The target is a FeoA family protein from Campylobacterales.

Target sequence: MTLDEIIPYKPAIIKEITASGILLQKLFDMGFIEGTSIKLIRHSPLKDPIEVELLSYHITLRVNEAKAVKVSYE

Starting antibody Fv, with each chain numbered sequentially: VH: EVQLVQSGAEVKKPGESLKISCKGSGYTFSYYPIGWVRQMPGKGLEWMGMISPGYSKAYYSEKFKVQVTISADKSISTAYLQWSSLKASDTAMYYCARKEYTPDGVSYYWGQGTLVTVSS VL: DIVMTQTPLSLSVTPGQPASISCRSSQSLVSERGKALLHWYLQKPGQSPQLLIYEISNRASGVPDRFSGSGSGTDFTLKISRVEAEDVGVYYCMQEFGMTRTFGQGTKVEIK

Predicted starting complex, target first:
Amino acid sequence: MTLDEIIPYKPAIIKEITASGILLQKLFDMGFIEGTSIKLIRHSPLKDPIEVELLSYHITLRVNEAKAVKVSYE
Amino acid sequence: EVQLVQSGAEVKKPGESLKISCKGSGYTFSYYPIGWVRQMPGKGLEWMGMISPGYSKAYYSEKFKVQVTISADKSISTAYLQWSSLKASDTAMYYCARKEYTPDGVSYYWGQGTLVTVSS
Amino acid sequence: DIVMTQTPLSLSVTPGQPASISCRSSQSLVSERGKALLHWYLQKPGQSPQLLIYEISNRASGVPDRFSGSGSGTDFTLKISRVEAEDVGVYYCMQEFGMTRTFGQGTKVEIK
């Protein structure tokens, strides 16, 4: 499943980043790395963007950016 | 209940090595980074760094990045803070801590502290 | 690293009087992609630090409403509307911006 689809406040593990180019580099620089735990905190009122917690800090992502982050519960 | 239990106080001489521990219980250890905080006698709190146990990646403040090693063993839910060669200036209280963000707000969990005394 | 500067470093307060503590960051904590995570902690004598205020202005669970936080950009303030004996200790601001954290120097609050 992708990051935008997870249950809020339920931790998931990053499995794969399917982005390329500039987006891939931006995601890596923010700490989006396979094996890292991530938590969806909330959607905006318009459902885009979303707020996530990664490495104990909060990041705002567009939904299309979050779809490039594959995750699983475990 | 979430608990962080640290190893006991240490008395060491300059030049000796040391590894202190922080054992987490009551939660899934690999989901939450653990940070380390130093407090020198009579001084304020200093954030040293943290570890992401799932990825096994440590992140350090610039001040501490060459002075200590932060590691974890997720099989026993334990984070470590380690010196290869202690200095008298390493005398301090050391805390481990983790954070959890929930719908009800933020919870911050602190270990009881490990006092390290380094004297010649 | 971001430097957090607290003022005053020591504060002696008559019970029932207000107290105010300032915290200034060396750079703006407003992020293009992240929230400014500016928190306030109290370390009572002989205890581990405890969270008072998270994300500038939100009181942690169980914190009395006499504590309030405000600020933006580089300037942040913790206020105690009426200081009580149980409020004695050292108050710290802390930033959690990105992958690093920084505490202020601490403000010792005493009852005179």

All structures and binding changes described here are computational predictions, not experimental observations.

## Variant 1: VH p.Tyr55Asn

With p.Tyr55Asn in CDR-H2, the modelled interface improves greatly. VH Tyr55 rests against target Ile33 and Gly35. The asparagine gives up the Ile33 contact, stays against Gly35, and forms hydrogen bonds with target Thr36 and the backbone of target Glu34. Elsewhere, VH Tyr31 loses its contact with target Glu74.

A short amide can both donate and accept hydrogen bonds, which probably suits this stretch of accessible backbone better than a bulky ring. This variant becomes the running best.

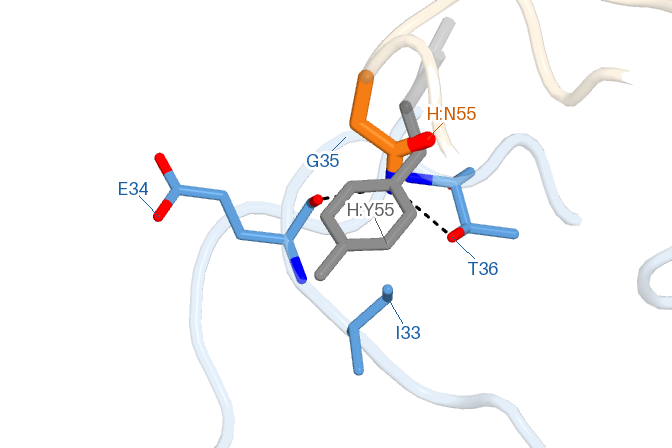
VH p.Tyr55Asn beside target Ile33, Glu34, Gly35 and Thr36, with the old side chain in gray, the new one in orange and target residues in blue. Dashes in these pictures mark polar contacts in a single prediction; some don't hold up in repeat predictions, and the text doesn't count them.

## Variant 2: VL p.Arg33Tyr

The CDR-L1 change p.Arg33Tyr is predicted to be beneficial. VL Arg33 lies against target Lys26, bringing two positive charges together. The tyrosine keeps that packing, hydrogen-bonds to the lysine and also reaches target Met30. The main-chain hydrogen bond with target Thr60 persists.

The likely gain is the exchange of a repulsion for a neutral residue that offers both a polar tip and a nonpolar face. The change is carried forward.

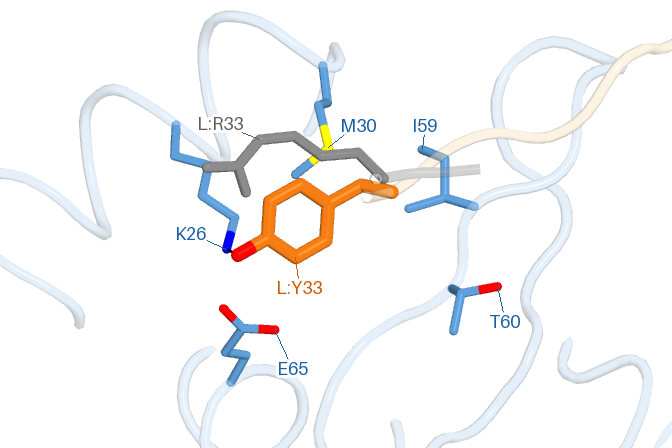
VL p.Arg33Tyr with target Lys26, Met30, Thr60 and Glu65.

## Variant 3: VL p.Gly98Asp

In CDR-L3, p.Gly98Asp is predicted to be neutral. Like the glycine, the aspartate only grazes target Tyr57, so its charge finds no partner on the target. Among the shifts elsewhere, VH Lys99 gains a salt bridge with target Glu53, while VL Tyr33 loses its hydrogen bond to target Lys26. These may offset each other. The running best stays as it is.

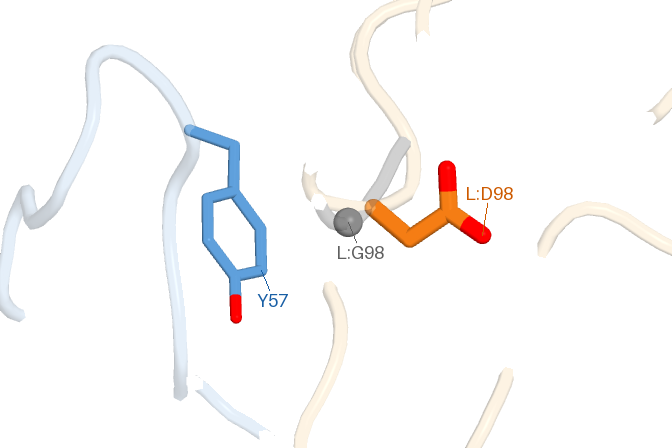
VL p.Gly98Asp next to target Tyr57.

## Variant 4: VH p.Tyr32Val and VL p.Gly98Ser

Pairing p.Tyr32Val in CDR-H1 with p.Gly98Ser in CDR-L3 leaves the modelled interface about as good as before. VH Tyr32 sits against target Pro11, whereas the smaller valine has no lasting target contact. VL Ser98 remains at the fringe of target Tyr57. VL Met99 gains contact with that tyrosine, and the bond from VL Tyr33 to target Lys26 again disappears.

The ring at VH position 32 seems dispensable here, although compensation between the changes cannot be excluded. Neither is kept.

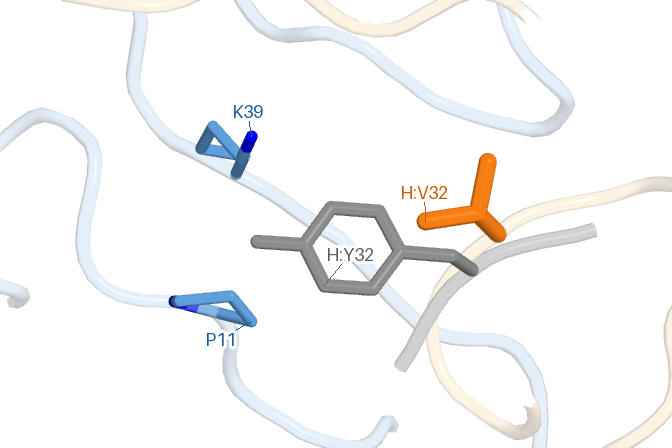
VH p.Tyr32Val with target Pro11 and Lys39.

## Variant 5: VH p.Ser52Met and VL p.Arg101Tyr

When p.Ser52Met in CDR-H2 accompanies p.Arg101Tyr in CDR-L3, the modelled interface deteriorates. VH Ser52 lightly brushes target Gly35, Thr36 and Leu55, and the methionine presses against the last two. VL Tyr101 retains the arginine's hydrogen bond to the backbone of target Leu55. Meanwhile, VL Tyr33 loses its bond to target Lys26, and VL Leu37 parts from target Tyr57.

Added contact is therefore no guarantee of a better design. The methionine may crowd its site, or the tyrosine may be a poor substitute for arginine, but the pair does not separate these explanations. Both changes are dropped.

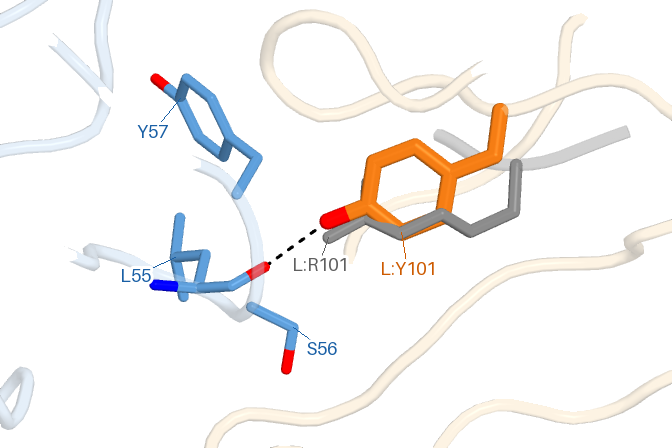
VL p.Arg101Tyr alongside target Leu55, Ser56 and Tyr57.

## Variant 6: VH p.Ser52Trp

On its own, p.Ser52Trp in CDR-H2 is predicted to be strongly deleterious. The serine sits just within reach of target Gly35, Thr36 and Leu55. With tryptophan, the model settles on no reliable binding arrangement, so new contacts cannot be described.

A plausible inference is that there is too little room for an indole ring, which would also fit the result for the methionine-containing pair. The running best keeps its serine.

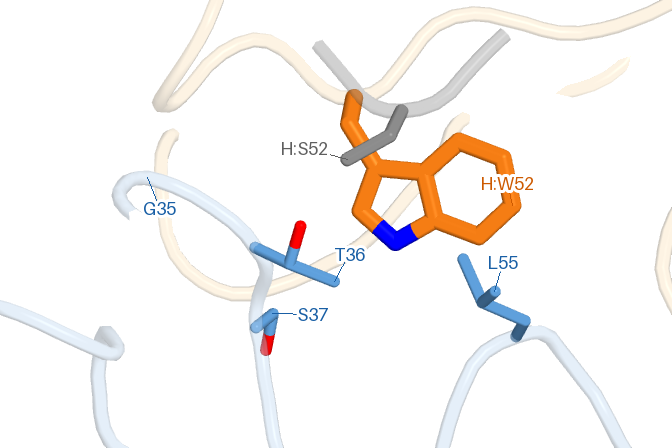
VH p.Ser52Trp with target Gly35, Thr36, Ser37 and Leu55.

## Variant 7: VH p.Tyr101Lys

After p.Tyr101Lys in CDR-H3, the modelled interface holds steady. VH Tyr101 contacts target Ile41, Glu53 and His58, and its backbone hydrogen-bonds to target Lys39. The lysine preserves that bond and the Ile41 and His58 contacts, while trading Glu53 for target Tyr9.

Its long aliphatic stem apparently stands in for much of the ring, suggesting that this position need not be aromatic. The change is not adopted.

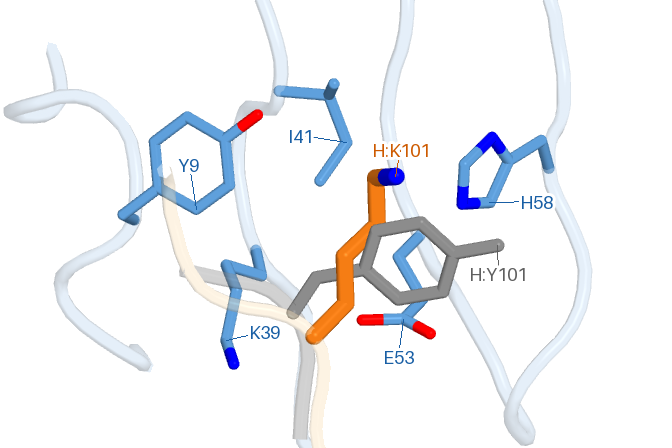
VH p.Tyr101Lys among target Tyr9, Lys39, Ile41, Glu53 and His58.

## Variant 8: VH p.Tyr101Thr

At the same position, p.Tyr101Thr is predicted to be beneficial. Threonine gives up the ring's packing against target Ile41 and His58, but touches target Tyr9, hydrogen-bonds to target Glu53 and keeps the backbone bond to target Lys39. Nearby, VH Lys99 gains a salt bridge with the same glutamate, while VL Leu37 loses contact with target Tyr57.

A short hydroxyl side chain may satisfy the carboxylate while leaving room for VH Lys99. That salt bridge also appears in neutral variant 3, so it is probably not the whole explanation. The threonine joins the running best.

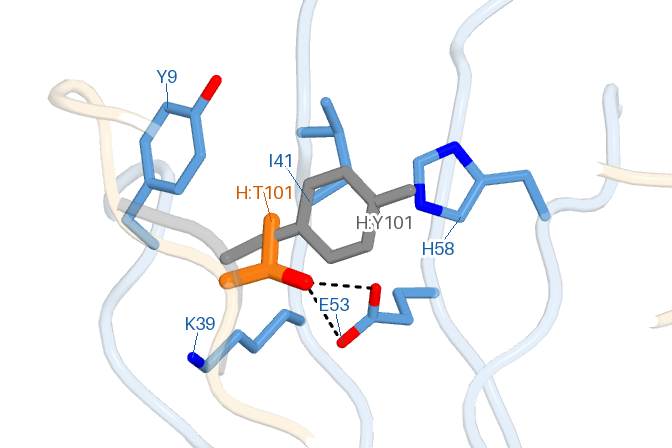
VH p.Tyr101Thr among target Tyr9, Lys39, Ile41, Glu53 and His58.

## Variant 9: VH p.Gly54Ala and VL p.Gly98Pro

Together, p.Gly54Ala in CDR-H2 and p.Gly98Pro in CDR-L3 are predicted to be deleterious. VH Ala54 keeps the glycine's faint contact with target Gly35 and adds an equally faint one with target Ile13. VL Pro98 turns a marginal contact with target Tyr57 into firmer packing, joined by VL Met99.

These contacts do not explain the decline. Glycine permits backbone angles that other residues disfavor, so either loop might be strained. Neither change goes forward.

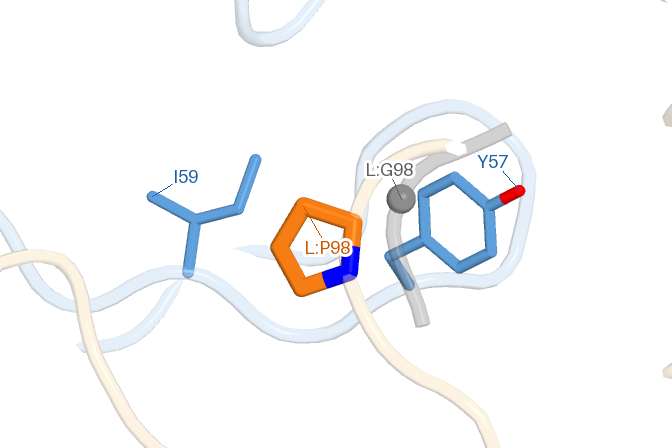
VL p.Gly98Pro near target Tyr57 and Ile59.

## Variant 10: VH p.Thr102Pro

With p.Thr102Pro in CDR-H3, the modelled interface deteriorates. Both residues merely skim target Tyr9, so the contacts offer no reason. Proline removes a backbone NH and restricts the chain, which could disfavor the loop shape that presents VH Thr101 and Pro103. The running best is unchanged.

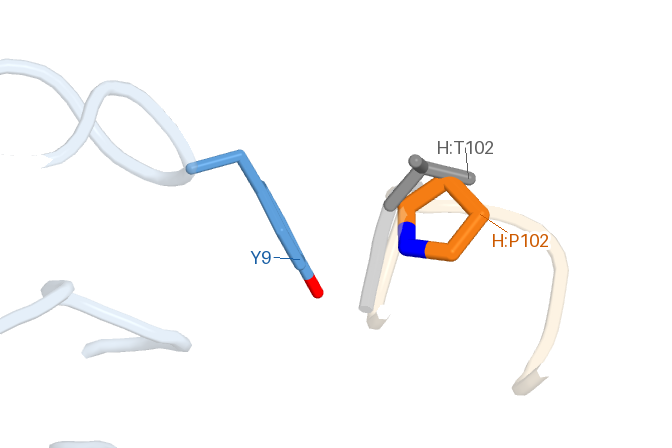
VH p.Thr102Pro beside target Tyr9.

## Variant 11: VH p.Tyr31Leu

The CDR-H1 change p.Tyr31Leu is predicted to be neutral. Leucine covers target Pro11 and Ile13 as tyrosine does, and its backbone still hydrogen-bonds to target Ser37. Farther away, VL Met99 loses contact with target Met30.

The small nonpolar patch under VH position 31 appears to accept aliphatic and aromatic surfaces alike. Tyrosine remains in the running best.

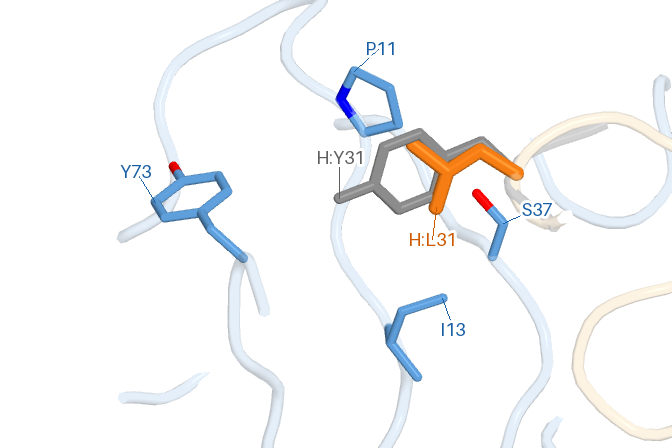
VH p.Tyr31Leu with target Pro11, Ile13, Ser37 and Tyr73.

## Variant 12: VH p.Tyr59Ile

Introducing p.Tyr59Ile in CDR-H2 makes little difference to the quality of the modelled interface. Either residue leans on target Leu55, which suggests that hydrophobic surface matters more here than the ring or its hydroxyl. In the other chain, VL Tyr33 gains contacts with target Leu61 and Glu65, VL Leu37 regains target Tyr57, and VL Met99 leaves target Met30. The change is not retained.

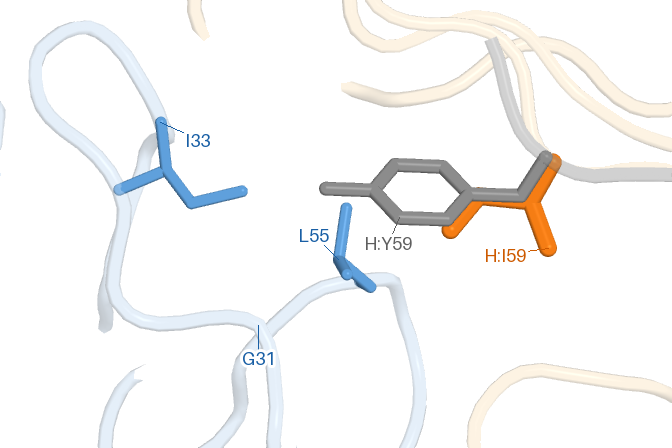
VH p.Tyr59Ile near target Gly31, Ile33 and Leu55.

## Variant 13: VH p.Tyr31Ile and VH p.Lys99Val

Combining p.Tyr31Ile in CDR-H1 with p.Lys99Val in CDR-H3 makes the modelled interface deteriorate sharply. VH Ile31 keeps its contact with target Pro11 and the backbone bond to target Ser37, but loses target Ile13. VH Lys99 forms a salt bridge with target Glu53, lies against target Ser56 and hydrogen-bonds to its backbone. Valine makes neither bond and scarcely reaches the serine. New contacts from VH Thr101 to target Ile41 and His58 do not compensate.

Since leucine is tolerated at VH position 31, losing the lysine is the likelier cause, although no variant isolates it. Both changes are discarded.

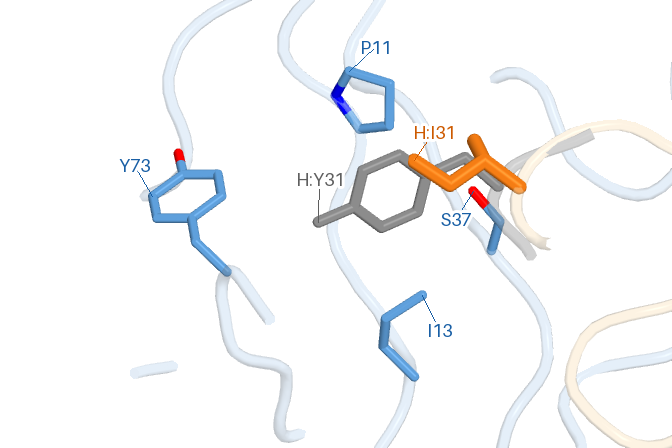
VH p.Tyr31Ile with target Pro11, Ile13, Ser37 and Tyr73.

## Variant 14: VH p.Tyr32Arg

In CDR-H1, p.Tyr32Arg is predicted to be highly deleterious. In the running best, VH Tyr32 makes only glancing contact with target Pro11 and Lys39. Arginine places a positive charge close to that lysine.

Valine is tolerated here in variant 4, so repulsion is a better explanation than loss of the ring. A position that contributes little can still do considerable harm. The tyrosine stays.

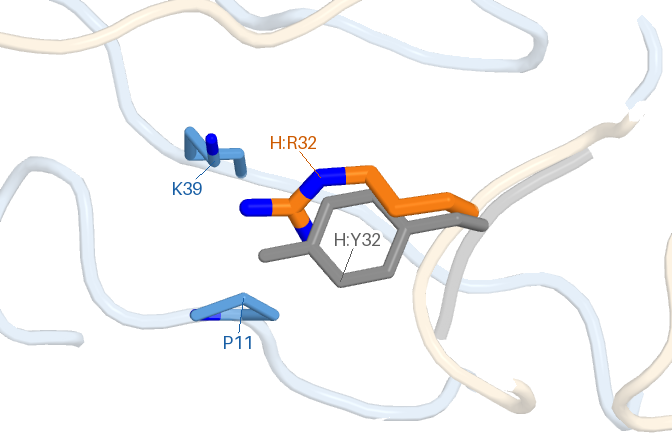
VH p.Tyr32Arg beside target Pro11 and Lys39.

## Variant 15: VL p.Gly34Ile and VL p.Glu96Met

With p.Gly34Ile in CDR-L1 and p.Glu96Met in CDR-L3, the modelled interface improves. VL Gly34 hardly meets target His58 and Thr60, whereas isoleucine settles against target Met30 and Tyr57. VL Glu96 is at the margin of target Ser56 and Tyr57, and methionine makes closer contact with the serine. In addition, VL Tyr33 gains packing with target Leu61 and a hydrogen bond to target Glu65, and VH Tyr32 moves against target Lys39.

The isoleucine may help by covering nonpolar surface, and the methionine by removing a poorly partnered charge, but their contributions cannot be separated. Both are carried forward.

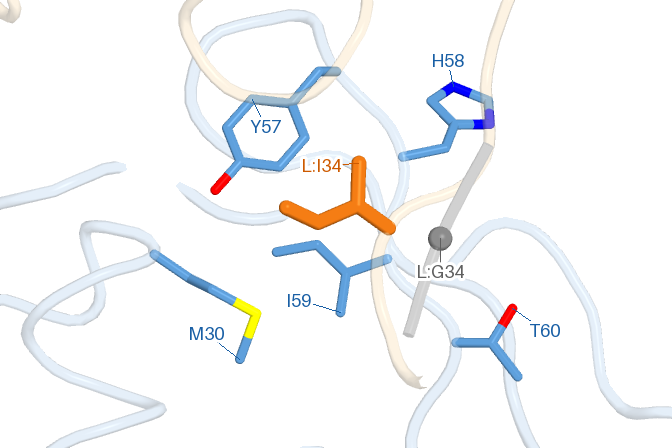
VL p.Gly34Ile with target Met30, Tyr57, His58, Ile59 and Thr60.

## The resulting design

Variant 15 is the best overall. It carries VH p.Tyr55Asn and p.Tyr101Thr together with VL p.Arg33Tyr, p.Gly34Ile and p.Glu96Met. Its interface is predicted with confidence and ranks far above that of the starting design.

Final sequences: VH: EVQLVQSGAEVKKPGESLKISCKGSGYTFSYYPIGWVRQMPGKGLEWMGMISPGNSKAYYSEKFKVQVTISADKSISTAYLQWSSLKASDTAMYYCARKETTPDGVSYYWGQGTLVTVSS VL: DIVMTQTPLSLSVTPGQPASISCRSSQSLVSEYIKALLHWYLQKPGQSPQLLIYEISNRASGVPDRFSGSGSGTDFTLKISRVEAEDVGVYYCMQMFGMTRTFGQGTKVEIK

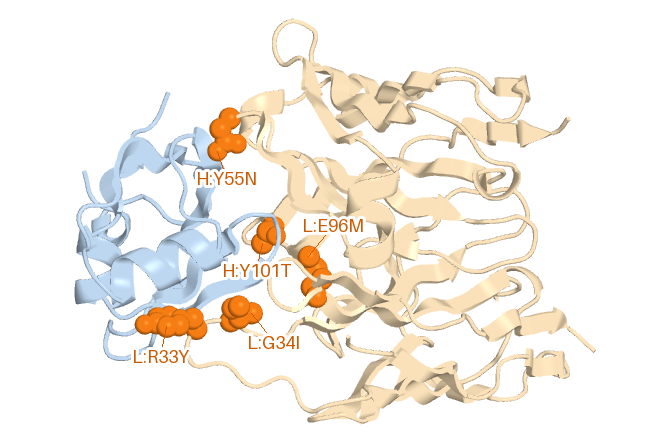
The whole final complex, with the target in pale blue, the binder in pale orange and the side chains that differ from the start as orange spheres.

## What this target wants from a binder

The predictions favor short polar side chains at two sites: asparagine at VH 55 for target Thr36 and the Glu34 backbone, and threonine at VH 101 for target Glu53. Complementary charges accompany them, with VH Lys99 pairing with target Glu53, VH Glu100 with target Lys39, VL Glu32 with target Lys26, and VL Lys35 with target Glu51.

Nonpolar patches call for nonpolar cover. Target Leu55 is met by VH Pro33, Met50 and Tyr59, and target Pro11 and Ile13 by VH Tyr31. Isoleucine at VH 59 or leucine at VH 31 is predicted to serve about equally well. Around target Met30, Ser56 and Tyr57, the model prefers tyrosine at VL 33 and the combination of VL Ile34 and Met96.

The predictions disfavor positive charge at VH 32 or VL 33, where it faces a target lysine, as well as bulk at VH 52 and proline at VH 102. Less certainly, because the evidence comes from paired changes, they favor keeping VH Lys99 and VL Arg101, and avoiding alanine at VH 54 together with proline at VL 98.